# Side-chain swaps in a nanobody against a bacterial TNT domain

The target, a bacterial TNT domain-containing protein: MKLPVGTLVDRYGYPGGTFVSPVGTPYPMRALPPGSNQKPYTIYKVLKPIDNVAASKIMPWFGEIGLGIQYELPKSVKSYIEAEHLEEVKIGNVKN

The starting nanobody: EVQLVESGGGLVQAGGSLRLSCVASGITVSISQLAWYRQPPGNERDWVATIWREIIVYADSVKGRFTVSRDNAKNTLYLQMNSLEPEDTATYYCWDDNNQIWGQGTLVTVSS

The two are predicted to dock like this:
Amino acid sequence: MKLPVGTLVDRYGYPGGTFVSPVGTPYPMRALPPGSNQKPYTIYKVLKPIDNVAASKIMPWFGEIGLGIQYELPKSVKSYIEAEHLEEVKIGNVKN
Amino acid sequence: EVQLVESGGGLVQAGGSLRLSCVASGITVSISQLAWYRQPPGNERDWVATIWREIIVYADSVKGRFTVSRDNAKNTLYLQMNSLEPEDTATYYCWDDNNQIWGQGTLVTVSS
């Protein structure tokens, strides 16, 4: 799928990763490894369309319910920031 | 199921103002990622603005002239358009990113 301009996504993790979620996906629905919510939480805005994104529903894992939507980007978040496809939305440190 | 219904479009003179509404059902606008897009005649859809909770972001071409707001009690998203220019002529669409659903659109025509 394609992520259109103006889409907000978020991530618990560092920019070297390739996974983001629709902004505001409840934490239990992400089914991330324990402690992931102690990593940086960052919101990104799509500046230019991102093609070939894999969208999937997260299965229950790590004792979490899952069932949120996850986007897997073809390249890292960092790569898309450098290419001006993503921009960090500076809202301070938004907690859960 | 999920529906978005835009209204408020019409003919307005350059420099004028208009407020668009997007009434939602099947979702809760206060917690949803919602957006306004517009499609000028003969062109592709262009992004206008996105809102999620307290975060509102605008396309450069509308900053300072357009304002997005919500009325949670009416489950409605608004687009206040001021200082309208002929280049703002388009069909305006409401978009629900969570469900990937478009409204039917409402036509805005800005005359010179």

Residues are numbered sequentially along each chain, without an antibody numbering scheme. All structures and outcomes here are computed, with binding judged from predicted complexes rather than experiments.

The site combines strand and loop residues. Binder Gln33, Tyr37 and Thr50 hydrogen-bond to the backbone of target Leu8, Val5 and Gly6, respectively, while binder Trp47 lies against target Val5 and Gly6. In CDR2, Trp52 meets target Val23, Gly24 and Ile43, Ile55 meets target Ile91, and Val57 meets target Lys45.

Each candidate is made from, and compared with, the best design so far, called the parent sequence.

## 1. Position 57

What follows from swapping binder valine 57 to serine, in CDR2?

The candidate is far less likely to bind, by the model. Val57 rests against target Lys45, whereas the serine variant yields no reliable complex. Lysine has a long hydrocarbon stem, and serine may be too small and polar to cover it.

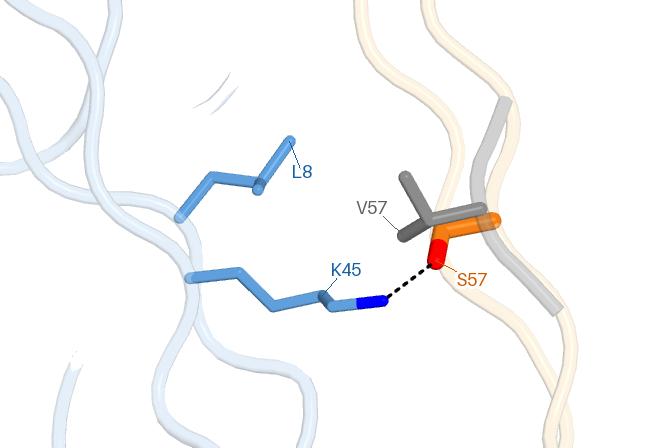
Valine 57 to serine near target Leu8 and Lys45, with the old side chain gray, the new one orange and target residues blue. Here and below, any dashes link polar atoms that lie close in one sampled model; only those that persist from model to model count as bonds in the text.

## 2. Position 57

How does a negative charge fare, with binder valine 57 to aspartate?

It underperforms badly in silico. A salt bridge with target Lys45 is conceivable, but the model cannot place this binder with confidence. Charge apparently does not replace valine's nonpolar contact.

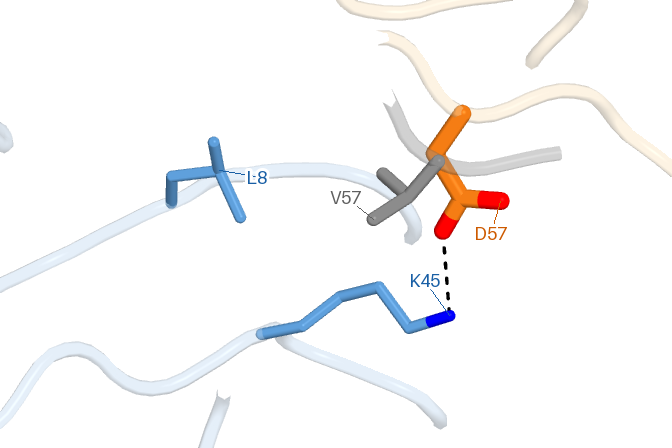
Valine 57 to aspartate, with target Leu8 and Lys45.

## 3. Positions 57 and 97

What about binder valine 57 to threonine together with aspartate 97 to isoleucine, in CDR3?

The pair is predicted to be neutral, so the parent sequence stays. Threonine, branched like valine, keeps the contact with target Lys45 and adds a hydrogen bond to it. Asp97 only grazes target Thr7, Pro22 and Tyr71, while Ile97 settles against Thr7. The separate effects cannot be untangled.

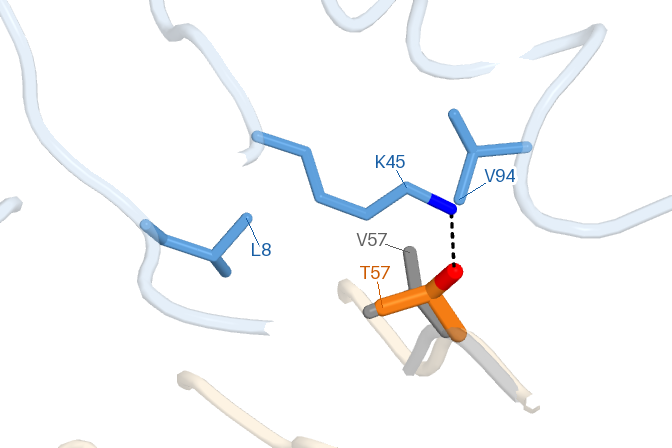
Valine 57 to threonine, with target Leu8, Lys45 and Val94.

## 4. Position 100

What does shortening binder glutamine 100 to asparagine do in CDR3?

The swap is predicted to be strongly deleterious. Gln100 has no lasting contact with the target, yet the variant has no dependable binding mode. The contacts do not explain this.

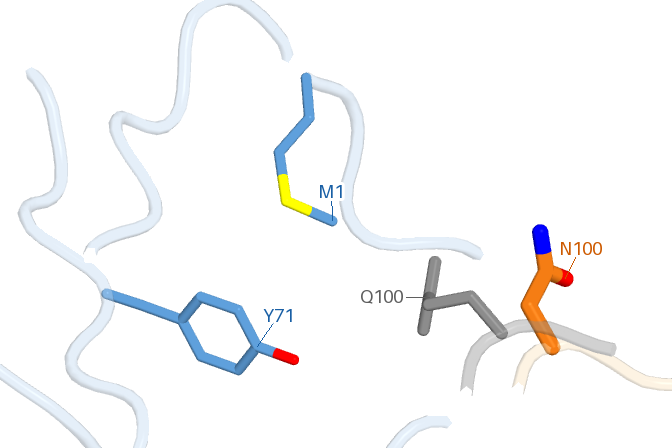
Glutamine 100 to asparagine, with target Met1 and Tyr71.

## 5. Positions 50 and 57

What happens with two larger CDR2 residues, threonine 50 to arginine and valine 57 to tyrosine?

They are predicted to destabilize the complex severely, leaving its arrangement uncertain. In the parent sequence, Thr50 bonds to the target's Gly6 backbone and touches its Leu8, and Val57 touches its Lys45. Crowding is plausible, but either swap could be responsible.

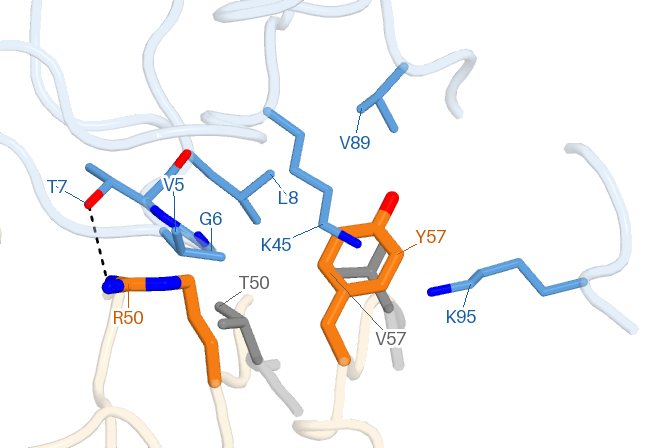
Threonine 50 to arginine and valine 57 to tyrosine, with target Val5, Gly6, Thr7, Leu8, Lys45, Val89 and Lys95.

## 6. Position 97

What is the effect of removing a charge, with binder aspartate 97 to asparagine?

Predicted binding is essentially unchanged. Like aspartate, the similarly sized asparagine only brushes target Thr7, Pro22 and Tyr71, which suggests that charge matters little here.

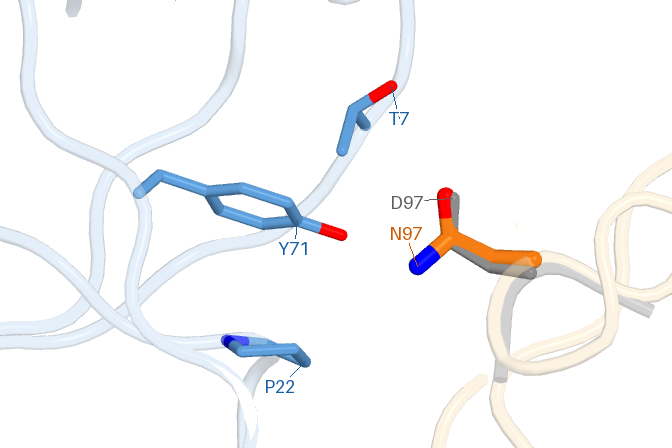
Aspartate 97 to asparagine, with target Thr7, Pro22 and Tyr71.

## 7. Position 97

How does a ring fare, with binder aspartate 97 to histidine?

This candidate outperforms in silico and becomes the parent sequence. Where aspartate makes glancing contact, His97 nestles against target Thr7, Pro22 and Tyr71 and hydrogen-bonds to Tyr71. Its ring offers both a flat face and polar nitrogens, which probably suits this partly polar patch.

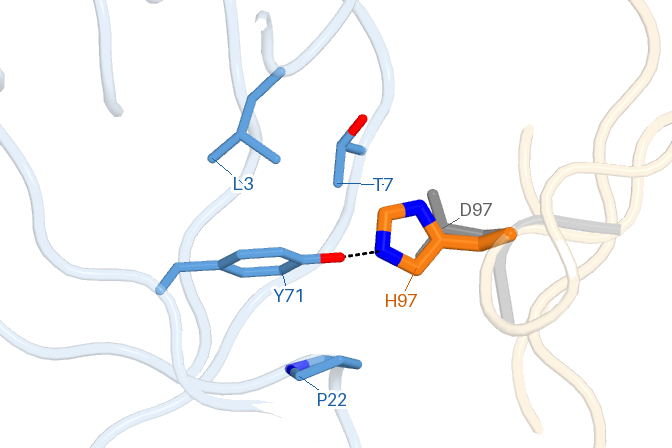
Aspartate 97 to histidine, with target Leu3, Thr7, Pro22 and Tyr71.

## 8. Position 57

What comes of a positive charge, with binder valine 57 to lysine?

By the model, binding becomes much less likely. Valine's contact with target Lys45 gives way to an unresolved complex. Repulsion between the lysines may contribute, but since serine and aspartate also fare poorly, losing the compact branched shape is the more general inference.

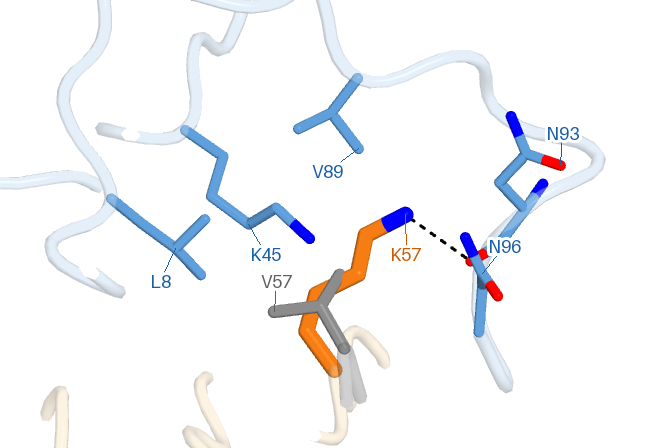
Valine 57 to lysine, with target Leu8, Lys45, Val89, Asn93 and Asn96.

## 9. Position 52

What changes on taking binder tryptophan 52 to methionine, in CDR2?

The swap is predicted to be deleterious. Trp52 covers target Val23 and Gly24, but methionine holds only Val23. Binder Gln33 also loses target Val23, and binder His97 loses target Pro22, so the broad ring may help seat the rest of the interface.

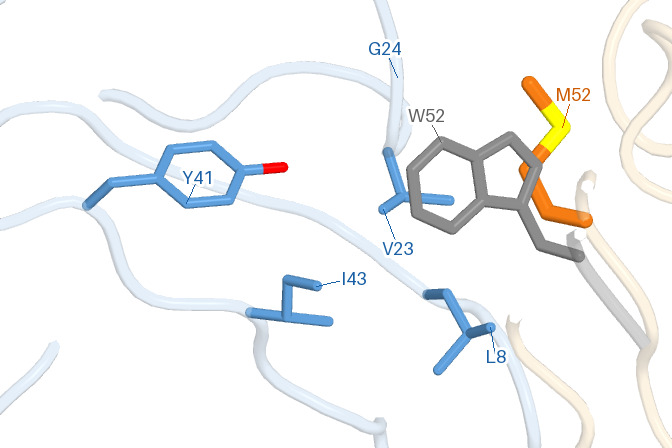
Tryptophan 52 to methionine, with target Leu8, Val23, Gly24, Tyr41 and Ile43.

## 10. Position 97

How does binder histidine 97 to threonine compare?

It underperforms the parent sequence in silico. Thr97 scarcely reaches target Thr7, and histidine's contacts with Pro22 and Tyr71 vanish, hydrogen bond included. Threonine seems too short to span the patch.

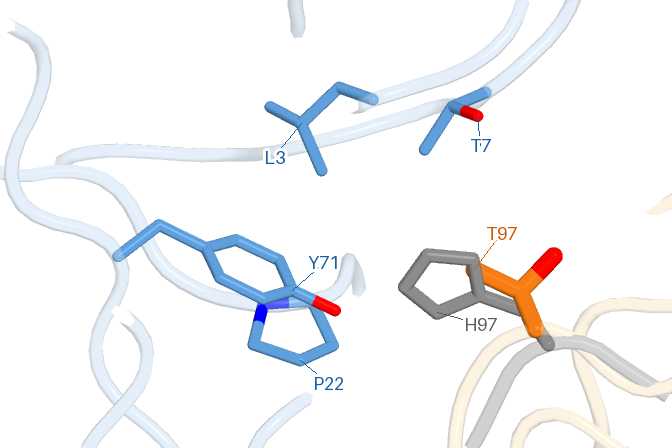
Histidine 97 to threonine, with target Leu3, Thr7, Pro22 and Tyr71.

## 11. Positions 50 and 100

What results from binder threonine 50 to leucine with glutamine 100 to proline?

The pair is predicted to be highly deleterious, and no trustworthy complex emerges. Leucine lacks the hydroxyl that probably links Thr50 to the target's Gly6 backbone. Gln100 only skims target Met1, but proline could distort CDR3. Neither swap can be singled out.

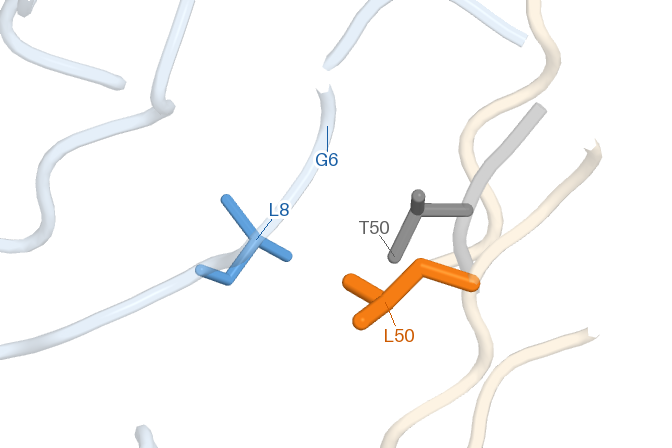
Threonine 50 to leucine, with target Gly6 and Leu8.

## 12. Positions 97 and 98

What do binder histidine 97 to tryptophan and asparagine 98 to isoleucine do to CDR3's prospects?

The candidate is much less likely to bind, by the model. Trp97 retains target Thr7 and Tyr71, including the hydrogen bond, and gains Met1, Leu3 and Pro4 while leaving Pro22. Ile98 presses on target Pro22, where Asn98 only grazes Pro22 and Ile69. These contacts do not account for the drop, and a wider footprint evidently guarantees nothing.

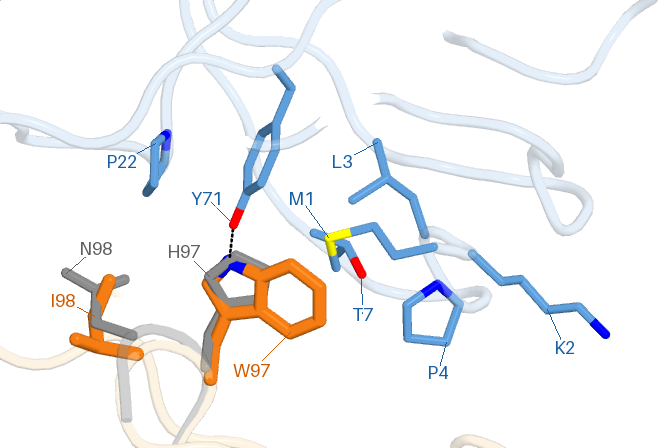
Histidine 97 to tryptophan and asparagine 98 to isoleucine, with target Met1, Lys2, Leu3, Pro4, Thr7, Pro22 and Tyr71.

## 13. Position 52

What about binder tryptophan 52 to leucine?

This swap is predicted to destabilize the complex greatly, and the binder's placement becomes unreliable. Together with methionine, it suggests that hydrophobicity alone is insufficient. Target Val23 and Gly24 seem to favor a wide, flat ring, which can lie close to glycine's exposed backbone.

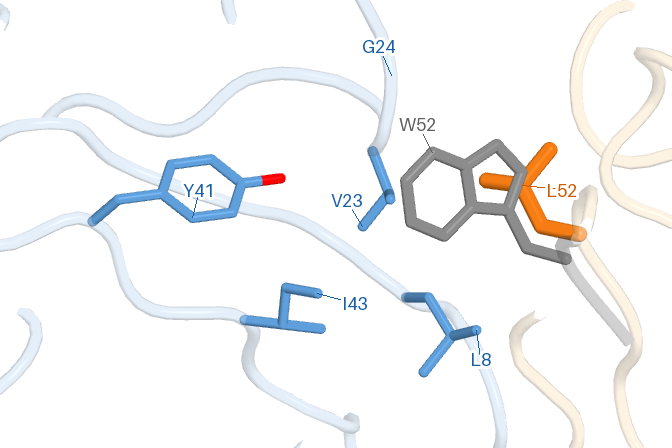
Tryptophan 52 to leucine, with target Leu8, Val23, Gly24, Tyr41 and Ile43.

## 14. Positions 55 and 57

How does CDR2 respond to isoleucine 55 to leucine with valine 57 to threonine?

The pair is predicted to be beneficial and joins His97 in the parent sequence. Ile55 has only marginal contact with target Leu8, Ile43 and Val89, whereas leucine, branching farther from the backbone, fits against this hydrophobic strand surface. Thr57 again keeps the contact with target Lys45 and adds a hydrogen bond. Neither swap is tested alone, so the credit belongs to the pair.

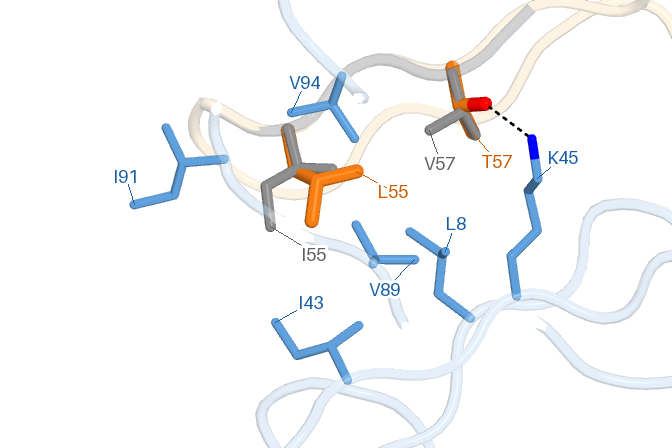
Isoleucine 55 to leucine and valine 57 to threonine, with target Leu8, Ile43, Lys45, Val89, Ile91 and Val94.

## 15. Position 50

What does a longer polar residue do, with binder threonine 50 to glutamine?

It falls far short in silico, with no well-defined complex. Glutamine can form hydrogen bonds, but it may be too long for the space threonine occupies beside target Gly6 and Leu8.

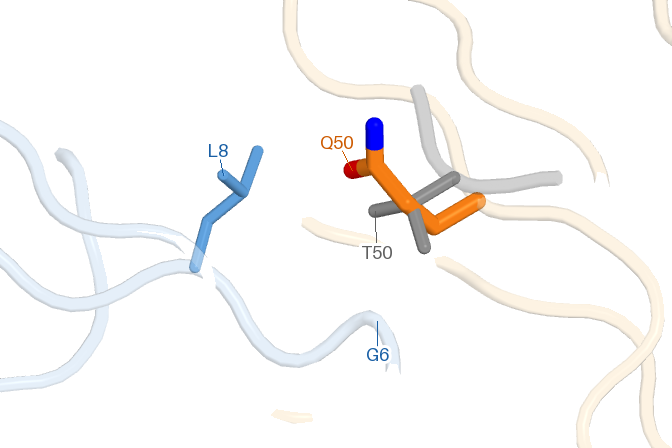
Threonine 50 to glutamine, with target Gly6 and Leu8.

## 16. Position 50

What follows from keeping the branch, with binder threonine 50 to isoleucine?

Binding is again far less likely, by the model, which settles on no credible arrangement. Isoleucine might suit target Leu8, but it is bulkier and has no hydroxyl for the Gly6 backbone. This position appears to need both small size and hydrogen bonding.

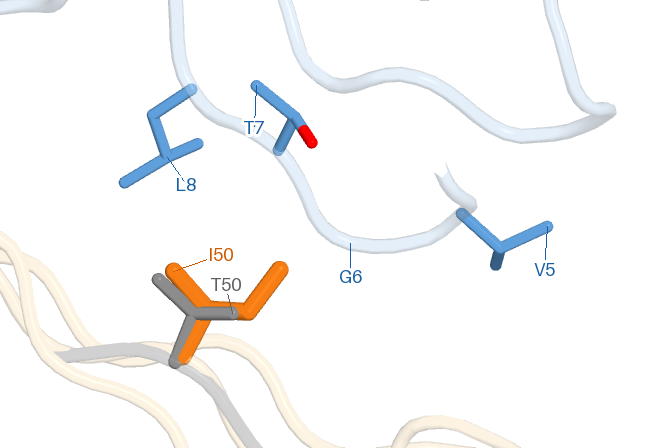
Threonine 50 to isoleucine, laid onto the parent sequence's pose, with target Val5, Gly6, Thr7 and Leu8.

## What the target favors

Candidate 14 is the best overall: EVQLVESGGGLVQAGGSLRLSCVASGITVSISQLAWYRQPPGNERDWVATIWRELITYADSVKGRFTVSRDNAKNTLYLQMNSLEPEDTATYYCWDHNNQIWGQGTLVTVSS

It carries aspartate 97 to histidine, isoleucine 55 to leucine and valine 57 to threonine. Its interface is confidently modelled, and it far outperforms the starting nanobody in silico.

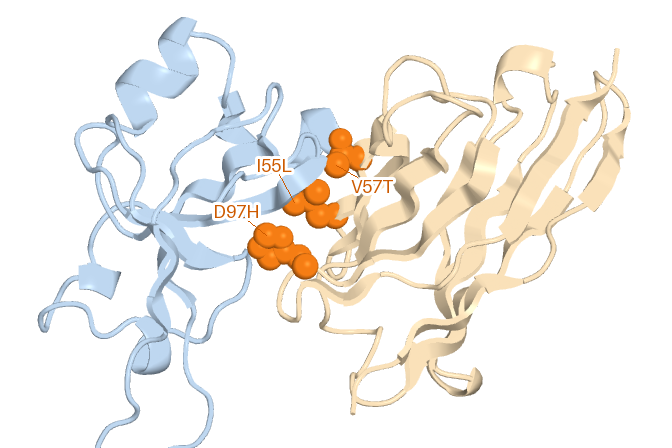
The final complex, with the target pale blue, the binder pale orange and the side chains that differ from the start as orange spheres.

The predictions favor a binder that hydrogen-bonds to the target backbone at Val5, Gly6 and Leu8, here through Tyr37, Thr50 and Gln33, with Trp47 alongside. Of those binder residues, only Thr50 is varied, and no replacement tried is tolerated. They also favor tryptophan at 52 over target Val23 and Gly24, and histidine at 97 against target Thr7, Pro22 and Tyr71. Leucine at 55, on the target's hydrophobic strands, is favored in combination with a small branched threonine at 57, beside target Lys45.

The models argue against larger residues at 50, aliphatic replacements at 52, serine or charged residues at 57, and tryptophan at 97 paired with isoleucine at 98. They also favor leaving Gln100 alone, despite its slight contact with the target.